# Fitting a helical minibinder to a bacterial antibiotic biosynthesis monooxygenase

The site on this bacterial antibiotic biosynthesis monooxygenase is largely helical, with acidic and basic side chains interspersed among a few nonpolar ones. The chemical problem for a 64-residue minibinder is to bury enough surface without stranding charges away from water. All structures here are predictions, and every effect on binding is inferred from them, not measured.

Target sequence: MMTVVTHATLREGAEPEWDAAMRQRLMSVQGRAGFVRSQLLIPLDEPNGRVIIGTWLSRADWEAWHGDEAFCETRQRLDGLQEAPSETTWYEIITDYAPPGITQVAEKVVDRGRETARSIVGRLRGQQQA

Starting binder: GLTPKQREWVREFFPFFLQDARREDPGASDAGARARAQDYLRDYAKRYLSDEDLEEALRLVRQQ

In silico complex, binder last:
């Protein structure tokens, strides 16, 4: 299984319009092959920021969705409401833990040119000993 | 008052909140689901609207 994390910074005043369009997109993906779940988040210290967390059985299923006509039709509208292109990072899920009554976001593994899973483990141990 | 863009997104959002309210309590009456959806709209829109404009938004969706 794969988790995709997308971060966007919205133009001031565009937040409600972007949020409405994104809810429509995320509703349209429900029941699609390989889709598991999604969350749309507002960072608590970044009121014009947005984070989308999506979970898919595979990257191929996610890529197939991105070729869908409905996805492509909303892309230009959403991009026009953002200050910059979205940043997307793909994670392999190696642990997925959800205790009764509490939902957890999958454990983070930083990717896209900075760290590997082994590098992350080394940093965590160094931080504890510093 | 609400700008034309603000009226547009208020009208777009209310159906989403109503769907959320009905999903969370399928046994609720239509009036109950609409009341909860208005609470959701208030909690969201207070980020972007003054108190006066928020009350106008709530009046708008009550007639929708």
């Amino acid at each position: 299984m794969m988790t995709v994390v997308t971060h966007a910074t919205l133009r001031e005043g565009a937040e409600p319009e972007w949020d409405a369009a994104m809810r429509q997109r995320l509703m349209s993906v429900q029941g699609r092959a390989g889709f598991v779940r999604s969350q749309l988040l507002i960072p608590l210290d970044e009121p014009n920021g947005r984070v989308i967390i999506g979970t898919w059985l595979s990257r191929a299923d996610w890529e197939a969705w991105h070729g869908d006509e409905a996805f492509c039709e909303t892309r230009q509208r959403l991009d026009g409401l953002q200050e910059a292109p979205s940043e997307t990072t793909w994670y392999e899920i190696i642990t997925d833990y959800a205790p009764p009554g509490i939902t957890q976001v999958a454990e983070k593994v930083v990717d896209r040119g900075r760290e590997t899973a082994r590098s992350i483990v080394g940093r965590l141990r160094g931080q504890q000993q510093a | 008052g609400l700008t034309p863009k603000q009226r547009e997104w208020v009208r777009e959002f209310f159906p989403f909140f109503l769907q959320d309210a009905r999903r969370e309590d399928p046994g609720a009456s239509d009036a109950g689901a609409r009341a909860r959806a208005q609470d959701y709209l208030r909690d969201y829109a207070k980020r972007y609207l003054s108190d006066e404009d928020l009350e106008e938004a709530l009046r708008l969706v009550r007639q929708q």

The starting binder has no reliably predicted binding mode. It serves as the first incumbent, the best design so far, from which each mutant is made and against which it is compared.

## p.Phe13Ile and p.Tyr44Leu

With p.Phe13Ile in the binder's first helix and p.Tyr44Leu in its second, computed binding goes down. Two aromatic rings give way to smaller aliphatic groups, but neither design docks convincingly, so contacts cannot explain the difference. The start remains the incumbent.

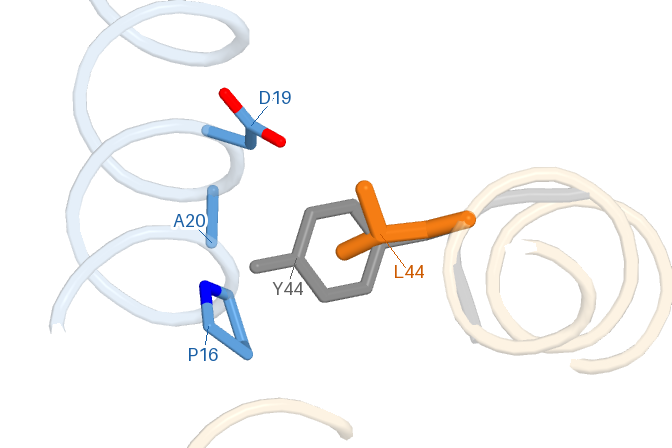
p.Tyr44Leu near target Pro16, Asp19 and Ala20, with the old binder overlaid on the new pose (old side chain gray, new orange, target residues blue). Only one of the repeated predictions is pictured each time, with dashes for its possible hydrogen bonds; the discussion ignores those that don't recur across predictions.

## p.Gln19Tyr

The p.Gln19Tyr mutant is expected to be a stronger binder. A credible complex emerges, with the new ring on the first helix resting against target Met27. Methionine's polarizable side chain suits an aromatic partner, which plausibly helps anchor the binder. This becomes the incumbent.

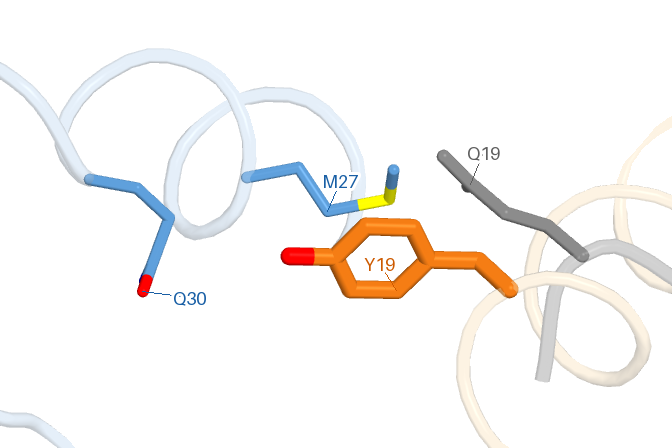
p.Gln19Tyr beside target Met27 and Gln30.

## p.Glu12Leu

Predicted affinity is essentially unchanged by p.Glu12Leu. Leucine lies against target Ala20 just as glutamate does, while binder Phe13 loses contact with target Arg23. Extra hydrophobicity apparently buys nothing here, and Glu12 stays.

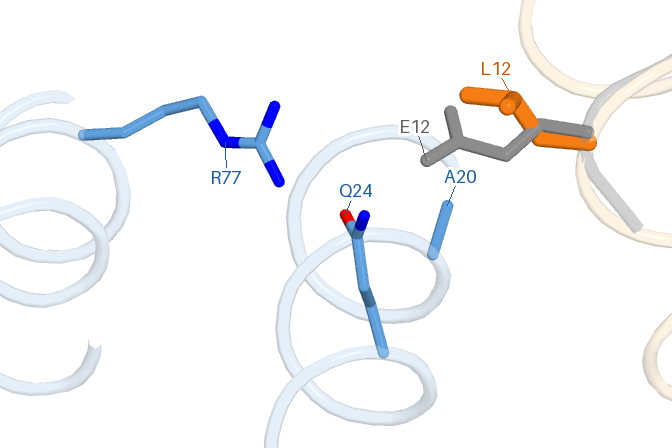
p.Glu12Leu with target Ala20, Gln24 and Arg77.

## p.Asp20Glu and p.Tyr48Lys

Combining p.Asp20Glu and p.Tyr48Lys sends computed binding sharply down. In the incumbent, binder Asp20 forms a salt bridge with target Arg23, while Tyr48, on the second helix, covers target Glu15 and Pro16 and hydrogen-bonds to the strand residue Arg50. The mutant cannot be placed reliably. Either the longer acid or a lysine near that arginine could be responsible, and both are dropped.

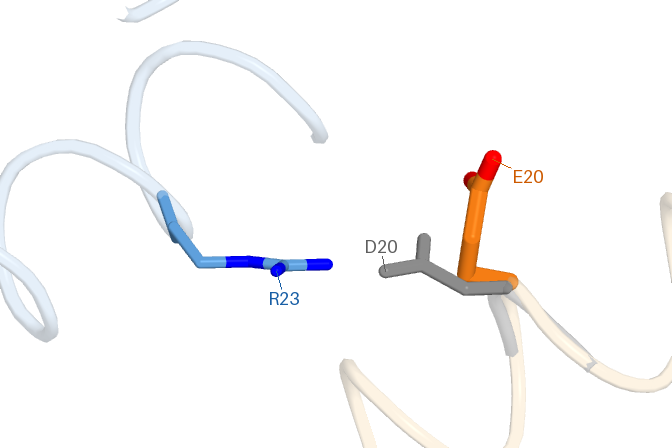
p.Asp20Glu by target Arg23, overlaid on the earlier pose.

## p.Lys5Met and p.Asp20Asn

The mutant carrying p.Lys5Met and p.Asp20Asn is far inferior by the score. It neutralizes the binder's side of two salt bridges, Lys5 to target Glu17 and Asp20 to target Arg23, and its docking becomes uncertain. Charge pairing probably matters, though the two losses cannot be separated. The incumbent stands.

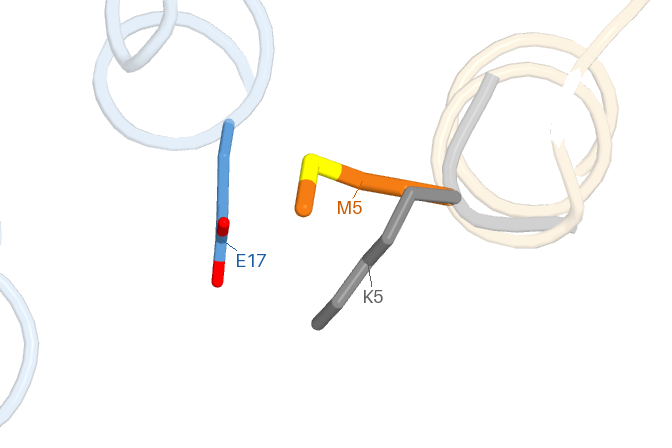
p.Lys5Met by target Glu17, overlaid on the earlier pose.

## p.Lys5Arg

On its own, p.Lys5Arg leaves computed binding about level. Arginine reproduces lysine's salt bridge with target Glu17, suggesting that either cation serves. Lys5 is retained.

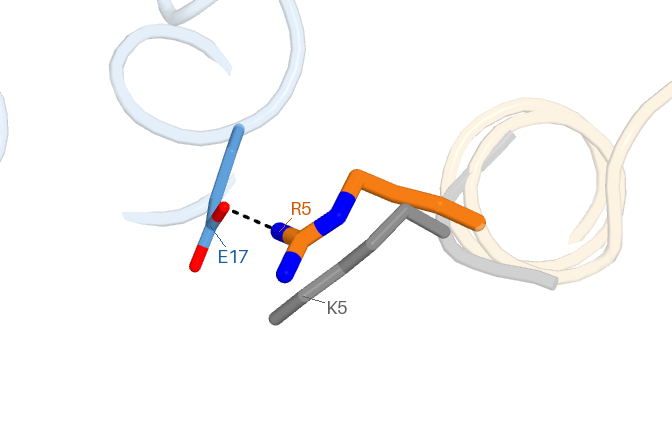
p.Lys5Arg facing target Glu17.

## p.Glu12Arg and p.Phe16Arg

Together, p.Glu12Arg and p.Phe16Arg are expected to hurt badly. Binder Glu12 contacts target Ala20, and Phe16 nestles among target Ala20, Arg23, Gln24 and Met27. With two arginines, no dependable complex is predicted. Burying charge in place of a ring, near a target arginine, is a plausible cause, although neither mutation is isolated. Neither is kept.

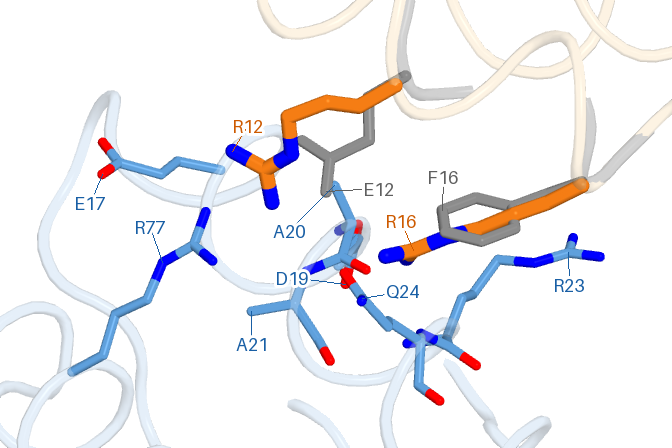
p.Phe16Arg and p.Glu12Arg around target Ala20, Arg23, Gln24 and Arg77, overlaid on the earlier pose.

## p.Trp9Ile and p.Tyr48Phe

Predicted affinity is lower with p.Trp9Ile and p.Tyr48Phe. Both original rings touch target Pro16, and phenylalanine lacks the hydroxyl that tyrosine can offer target Arg50. The mutant has no well-defined placement, so the blame remains unassigned and the incumbent stays.

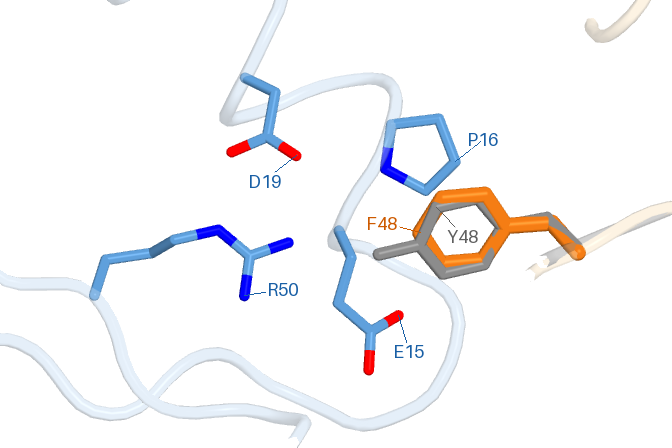
p.Tyr48Phe near target Glu15, Pro16 and Arg50, overlaid on the earlier pose.

## p.Phe17Tyr and p.Arg23Lys

With p.Phe17Tyr and p.Arg23Lys, computed binding goes up. Binder Phe17 only grazes target Arg23, whereas Tyr17 lies against it and adds a hydrogen bond. The binder's own Arg23 brushes target Gln30, but Lys23 finds no steady partner, and binder Phe16 loses target Ala20. The new hydrogen bond is an attractive but unproven explanation. Both mutations carry forward.

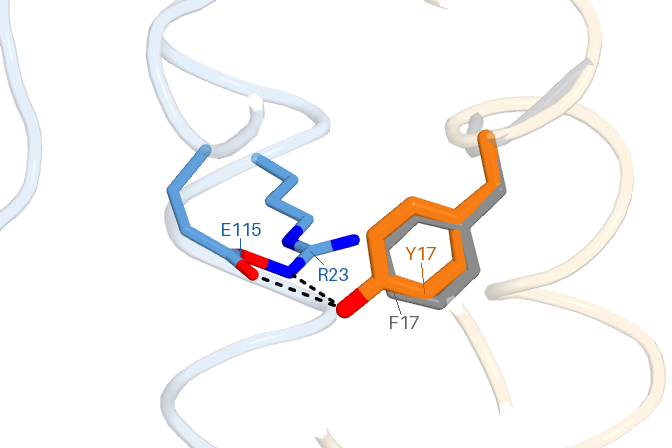
p.Phe17Tyr with target Arg23 and Glu115, the old binder overlaid on the new pose.

## p.Glu12Tyr and p.Asp43Pro

Introducing p.Glu12Tyr and p.Asp43Pro gives what is expected to be a much weaker binder, with no trustworthy docking. In the current incumbent, Glu12 touches target Ala20 and also pairs with target Arg77, a salt bridge tyrosine cannot make. Binder Asp43 has no lasting target contact, but proline could disrupt the second helix. Both are discarded.

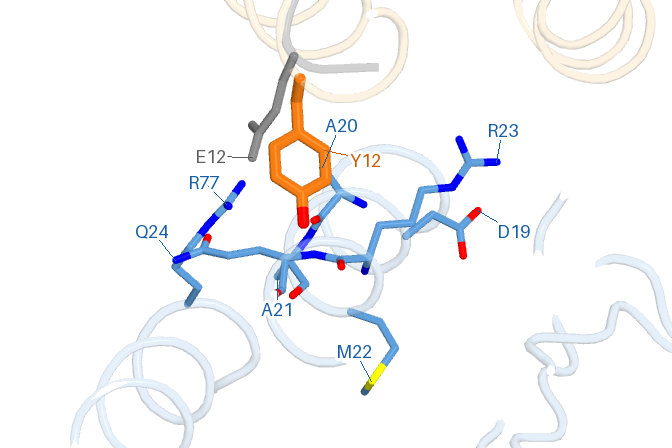
p.Glu12Tyr near target Ala20, Gln24 and Arg77, overlaid on the earlier pose.

## p.Trp9Leu and p.Gln38Glu

The pair p.Trp9Leu and p.Gln38Glu is superior by the score. Tryptophan contacts target Pro16, while leucine reaches both Pro16 and Glu17. Binder position 38, in the second helix, makes no steady contact either way. The binder shifts, and its Tyr17 no longer rests against target Arg23. The smaller leucine may allow better seating, though the added charge could contribute. This is the new incumbent.

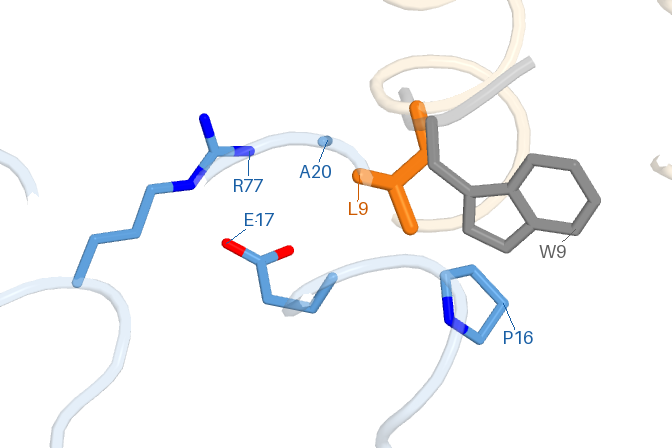
p.Trp9Leu with target Pro16, Glu17, Ala20 and Arg77.

## p.Glu12Ile and p.Phe16Lys

Predicted affinity is far lower with p.Glu12Ile and p.Phe16Lys. Isoleucine cannot replace the salt bridge to target Arg77. Lysine puts a charge where binder Phe16 covers target Arg23, Gln24 and Met27 and makes a backbone-mediated hydrogen bond with that arginine. Either could explain why the predicted complex becomes unreliable, and the incumbent holds.

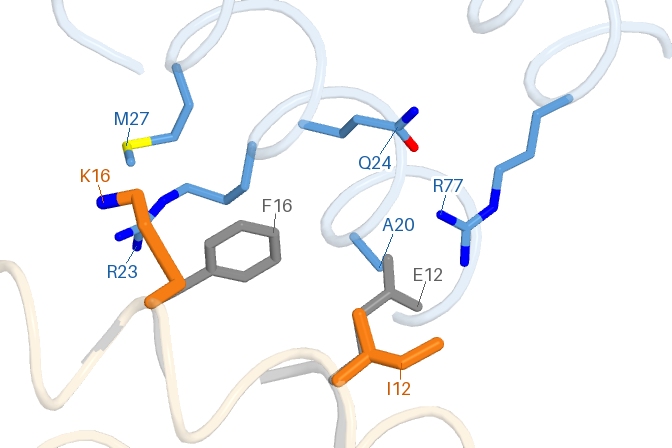
p.Phe16Lys and p.Glu12Ile among target Arg23, Gln24, Met27 and Arg77, overlaid on the earlier pose.

## p.Lys5Arg and p.Tyr40Gly

In combination, p.Lys5Arg and p.Tyr40Gly are expected to help. Arg5 keeps the salt bridge to target Glu17, though it approaches the like-charged target Arg77. Gly40 gives up tyrosine's glancing contact with target Arg112. The binder repositions, bringing its Arg47 against Ile42 in a target loop. Since p.Lys5Arg alone is neutral in an earlier background, removing the ring may be what matters, but that is not tested separately. Both are adopted.

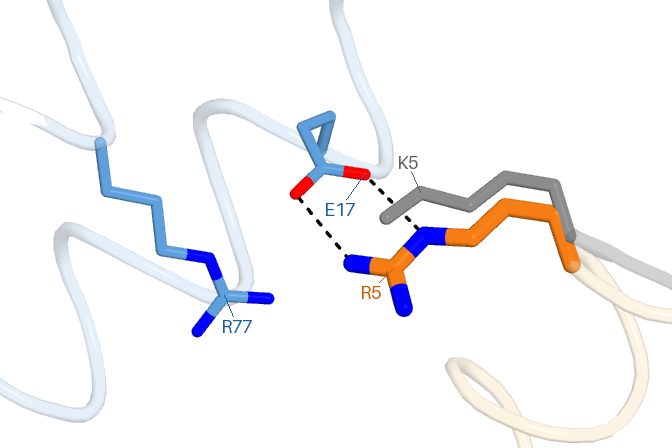
p.Lys5Arg with target Glu17 and Arg77.

## p.Phe16Met

Computed binding rises with p.Phe16Met. Methionine preserves phenylalanine's contacts with target Arg23, Gln24 and Met27, including the backbone hydrogen bond. The gains lie nearby: binder Tyr17 hydrogen-bonds to and leans on target Arg23, and binder Lys23 hydrogen-bonds to target Gln30. A flexible nonpolar chain perhaps lets its neighbors settle closer. This mutant becomes the incumbent.

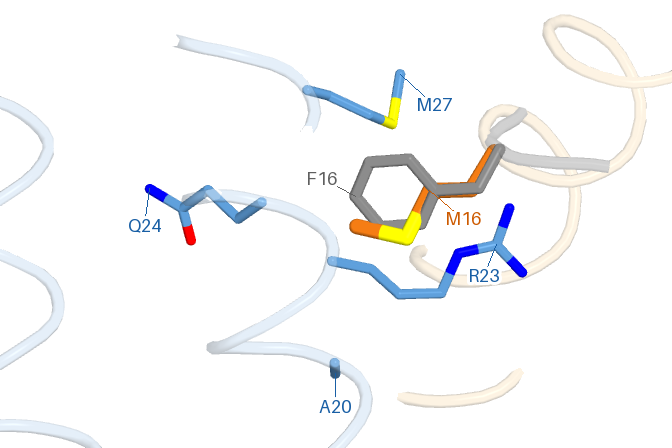
p.Phe16Met among target Ala20, Arg23, Gln24 and Met27.

## p.Glu12Asp

The p.Glu12Asp mutant is inferior by the score. The salt bridge to target Arg77 disappears, leaving only a faint contact with target Gln24. Aspartate has the same charge but one fewer methylene, so in this pose it probably falls short. Glu12 stays.

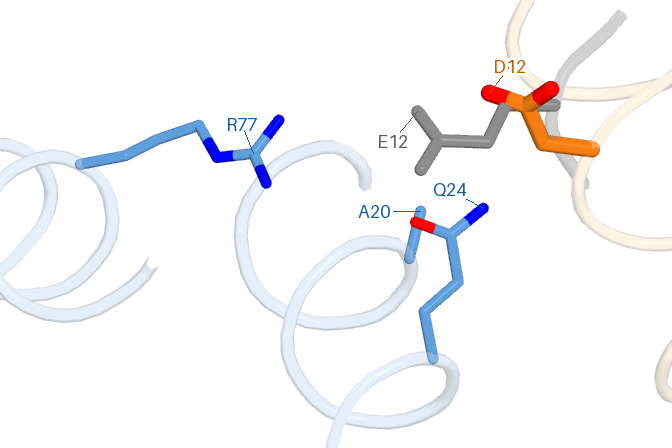
p.Glu12Asp with target Ala20, Gln24 and Arg77.

## p.Asp20Gln and p.Tyr44His

With p.Asp20Gln and p.Tyr44His, computed binding falls steeply and the placement becomes doubtful. Glutamine lacks the charge that pairs with target Arg23. Histidine is shorter than binder Tyr44, which both lies against and hydrogen-bonds to target Asp19. Either loss could be decisive, and neither mutation survives.

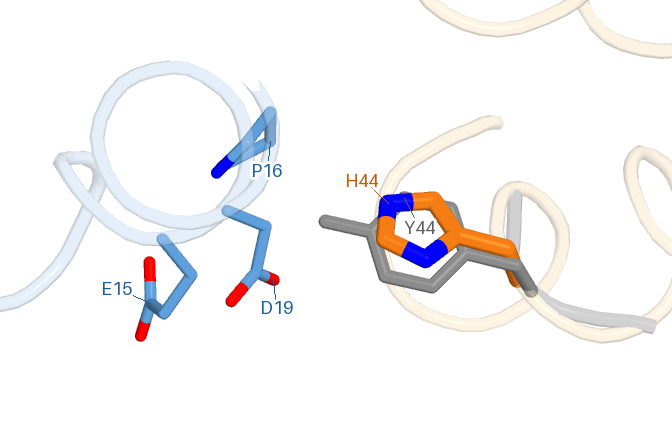
p.Tyr44His near target Glu15, Pro16 and Asp19, overlaid on the earlier pose.

## p.Leu9Ile and p.Tyr19Met

The mutant with p.Leu9Ile and p.Tyr19Met has much lower predicted affinity. Ile9 keeps target Glu17 but trades Pro16 for Ala20, while Met19 still touches target Met27. Binder Phe13 exchanges target Pro16 for Arg23, and binder Met16 loses target Gln24 and its backbone hydrogen bond to target Arg23. Beta-branching or the missing ring may unsettle the helix's fit. The incumbent is unchanged.

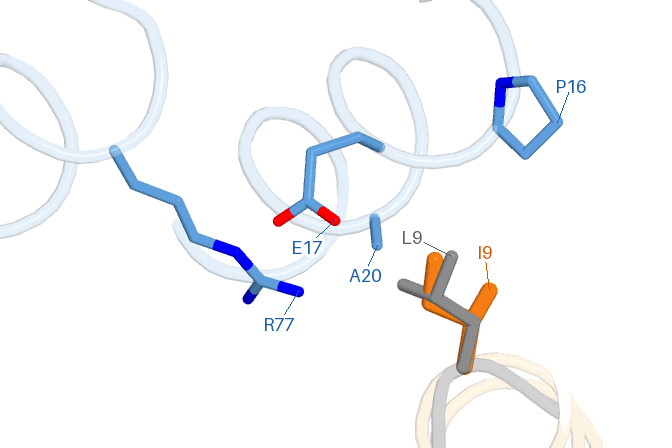
p.Leu9Ile with target Pro16, Glu17, Ala20 and Arg77.

## p.Tyr44Ser

By itself, p.Tyr44Ser is expected to hurt severely, and no convincing complex remains. Serine has a hydroxyl, but probably lacks the reach and surface to reproduce tyrosine's hydrogen bond and close fit with target Asp19. Tyr44 stays.

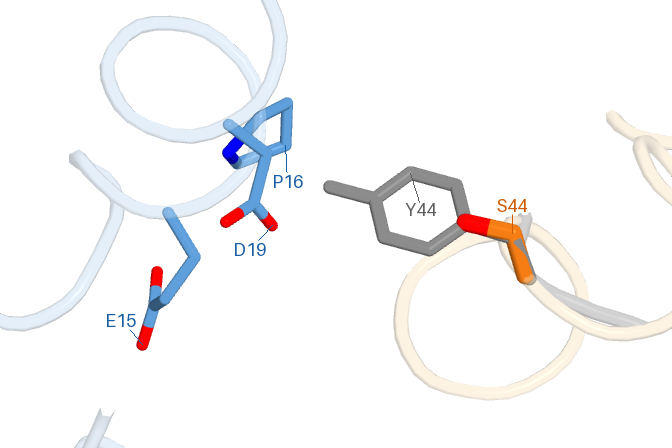
p.Tyr44Ser near target Glu15, Pro16 and Asp19, overlaid on the earlier pose.

## What the predictions favor

The best design overall is the p.Phe16Met mutant, which also carries p.Lys5Arg, p.Trp9Leu, p.Phe17Tyr, p.Gln19Tyr, p.Arg23Lys, p.Gln38Glu and p.Tyr40Gly. It is far superior to the start by the score, with a confidently predicted interface.

Final binder: GLTPRQRELVREFFPMYLYDARKEDPGASDAGARARAEDGLRDYAKRYLSDEDLEEALRLVRQQ

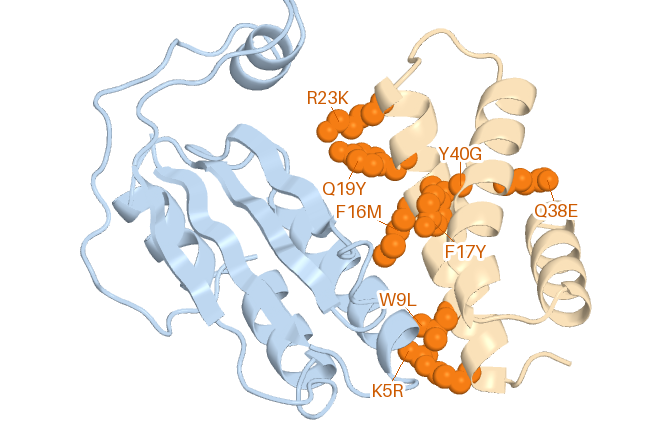
The final complex, with the target pale blue, the binder pale orange and side chains differing from the start as orange spheres.

The predictions favor a first helix with a nonpolar center: Leu9 and Phe13 over target Pro16, Met16 against target Arg23, Gln24 and Met27, and an aromatic Tyr19 on that same methionine. Around it sit matched charges: a cation at binder position 5 for target Glu17, a full-length glutamate at 12 for target Arg77, and Asp20 for target Arg23. Binder Tyr17 and Lys23 add hydrogen bonds to target Arg23 and Gln30, respectively.

On the second helix, the models prefer tyrosines that combine bulk with hydrogen bonding, Tyr44 to target Asp19 and Tyr48 to target Arg50, with binder Arg47 against target Ile42.

The clearest things to avoid are shortening the binder's acid at 12 and shrinking its Tyr44 to serine. On the weaker evidence of double mutants, the predictions also disfavor a cation at binder position 16, isoleucine at 9, proline in the second helix, and replacing Asp20 or Tyr48.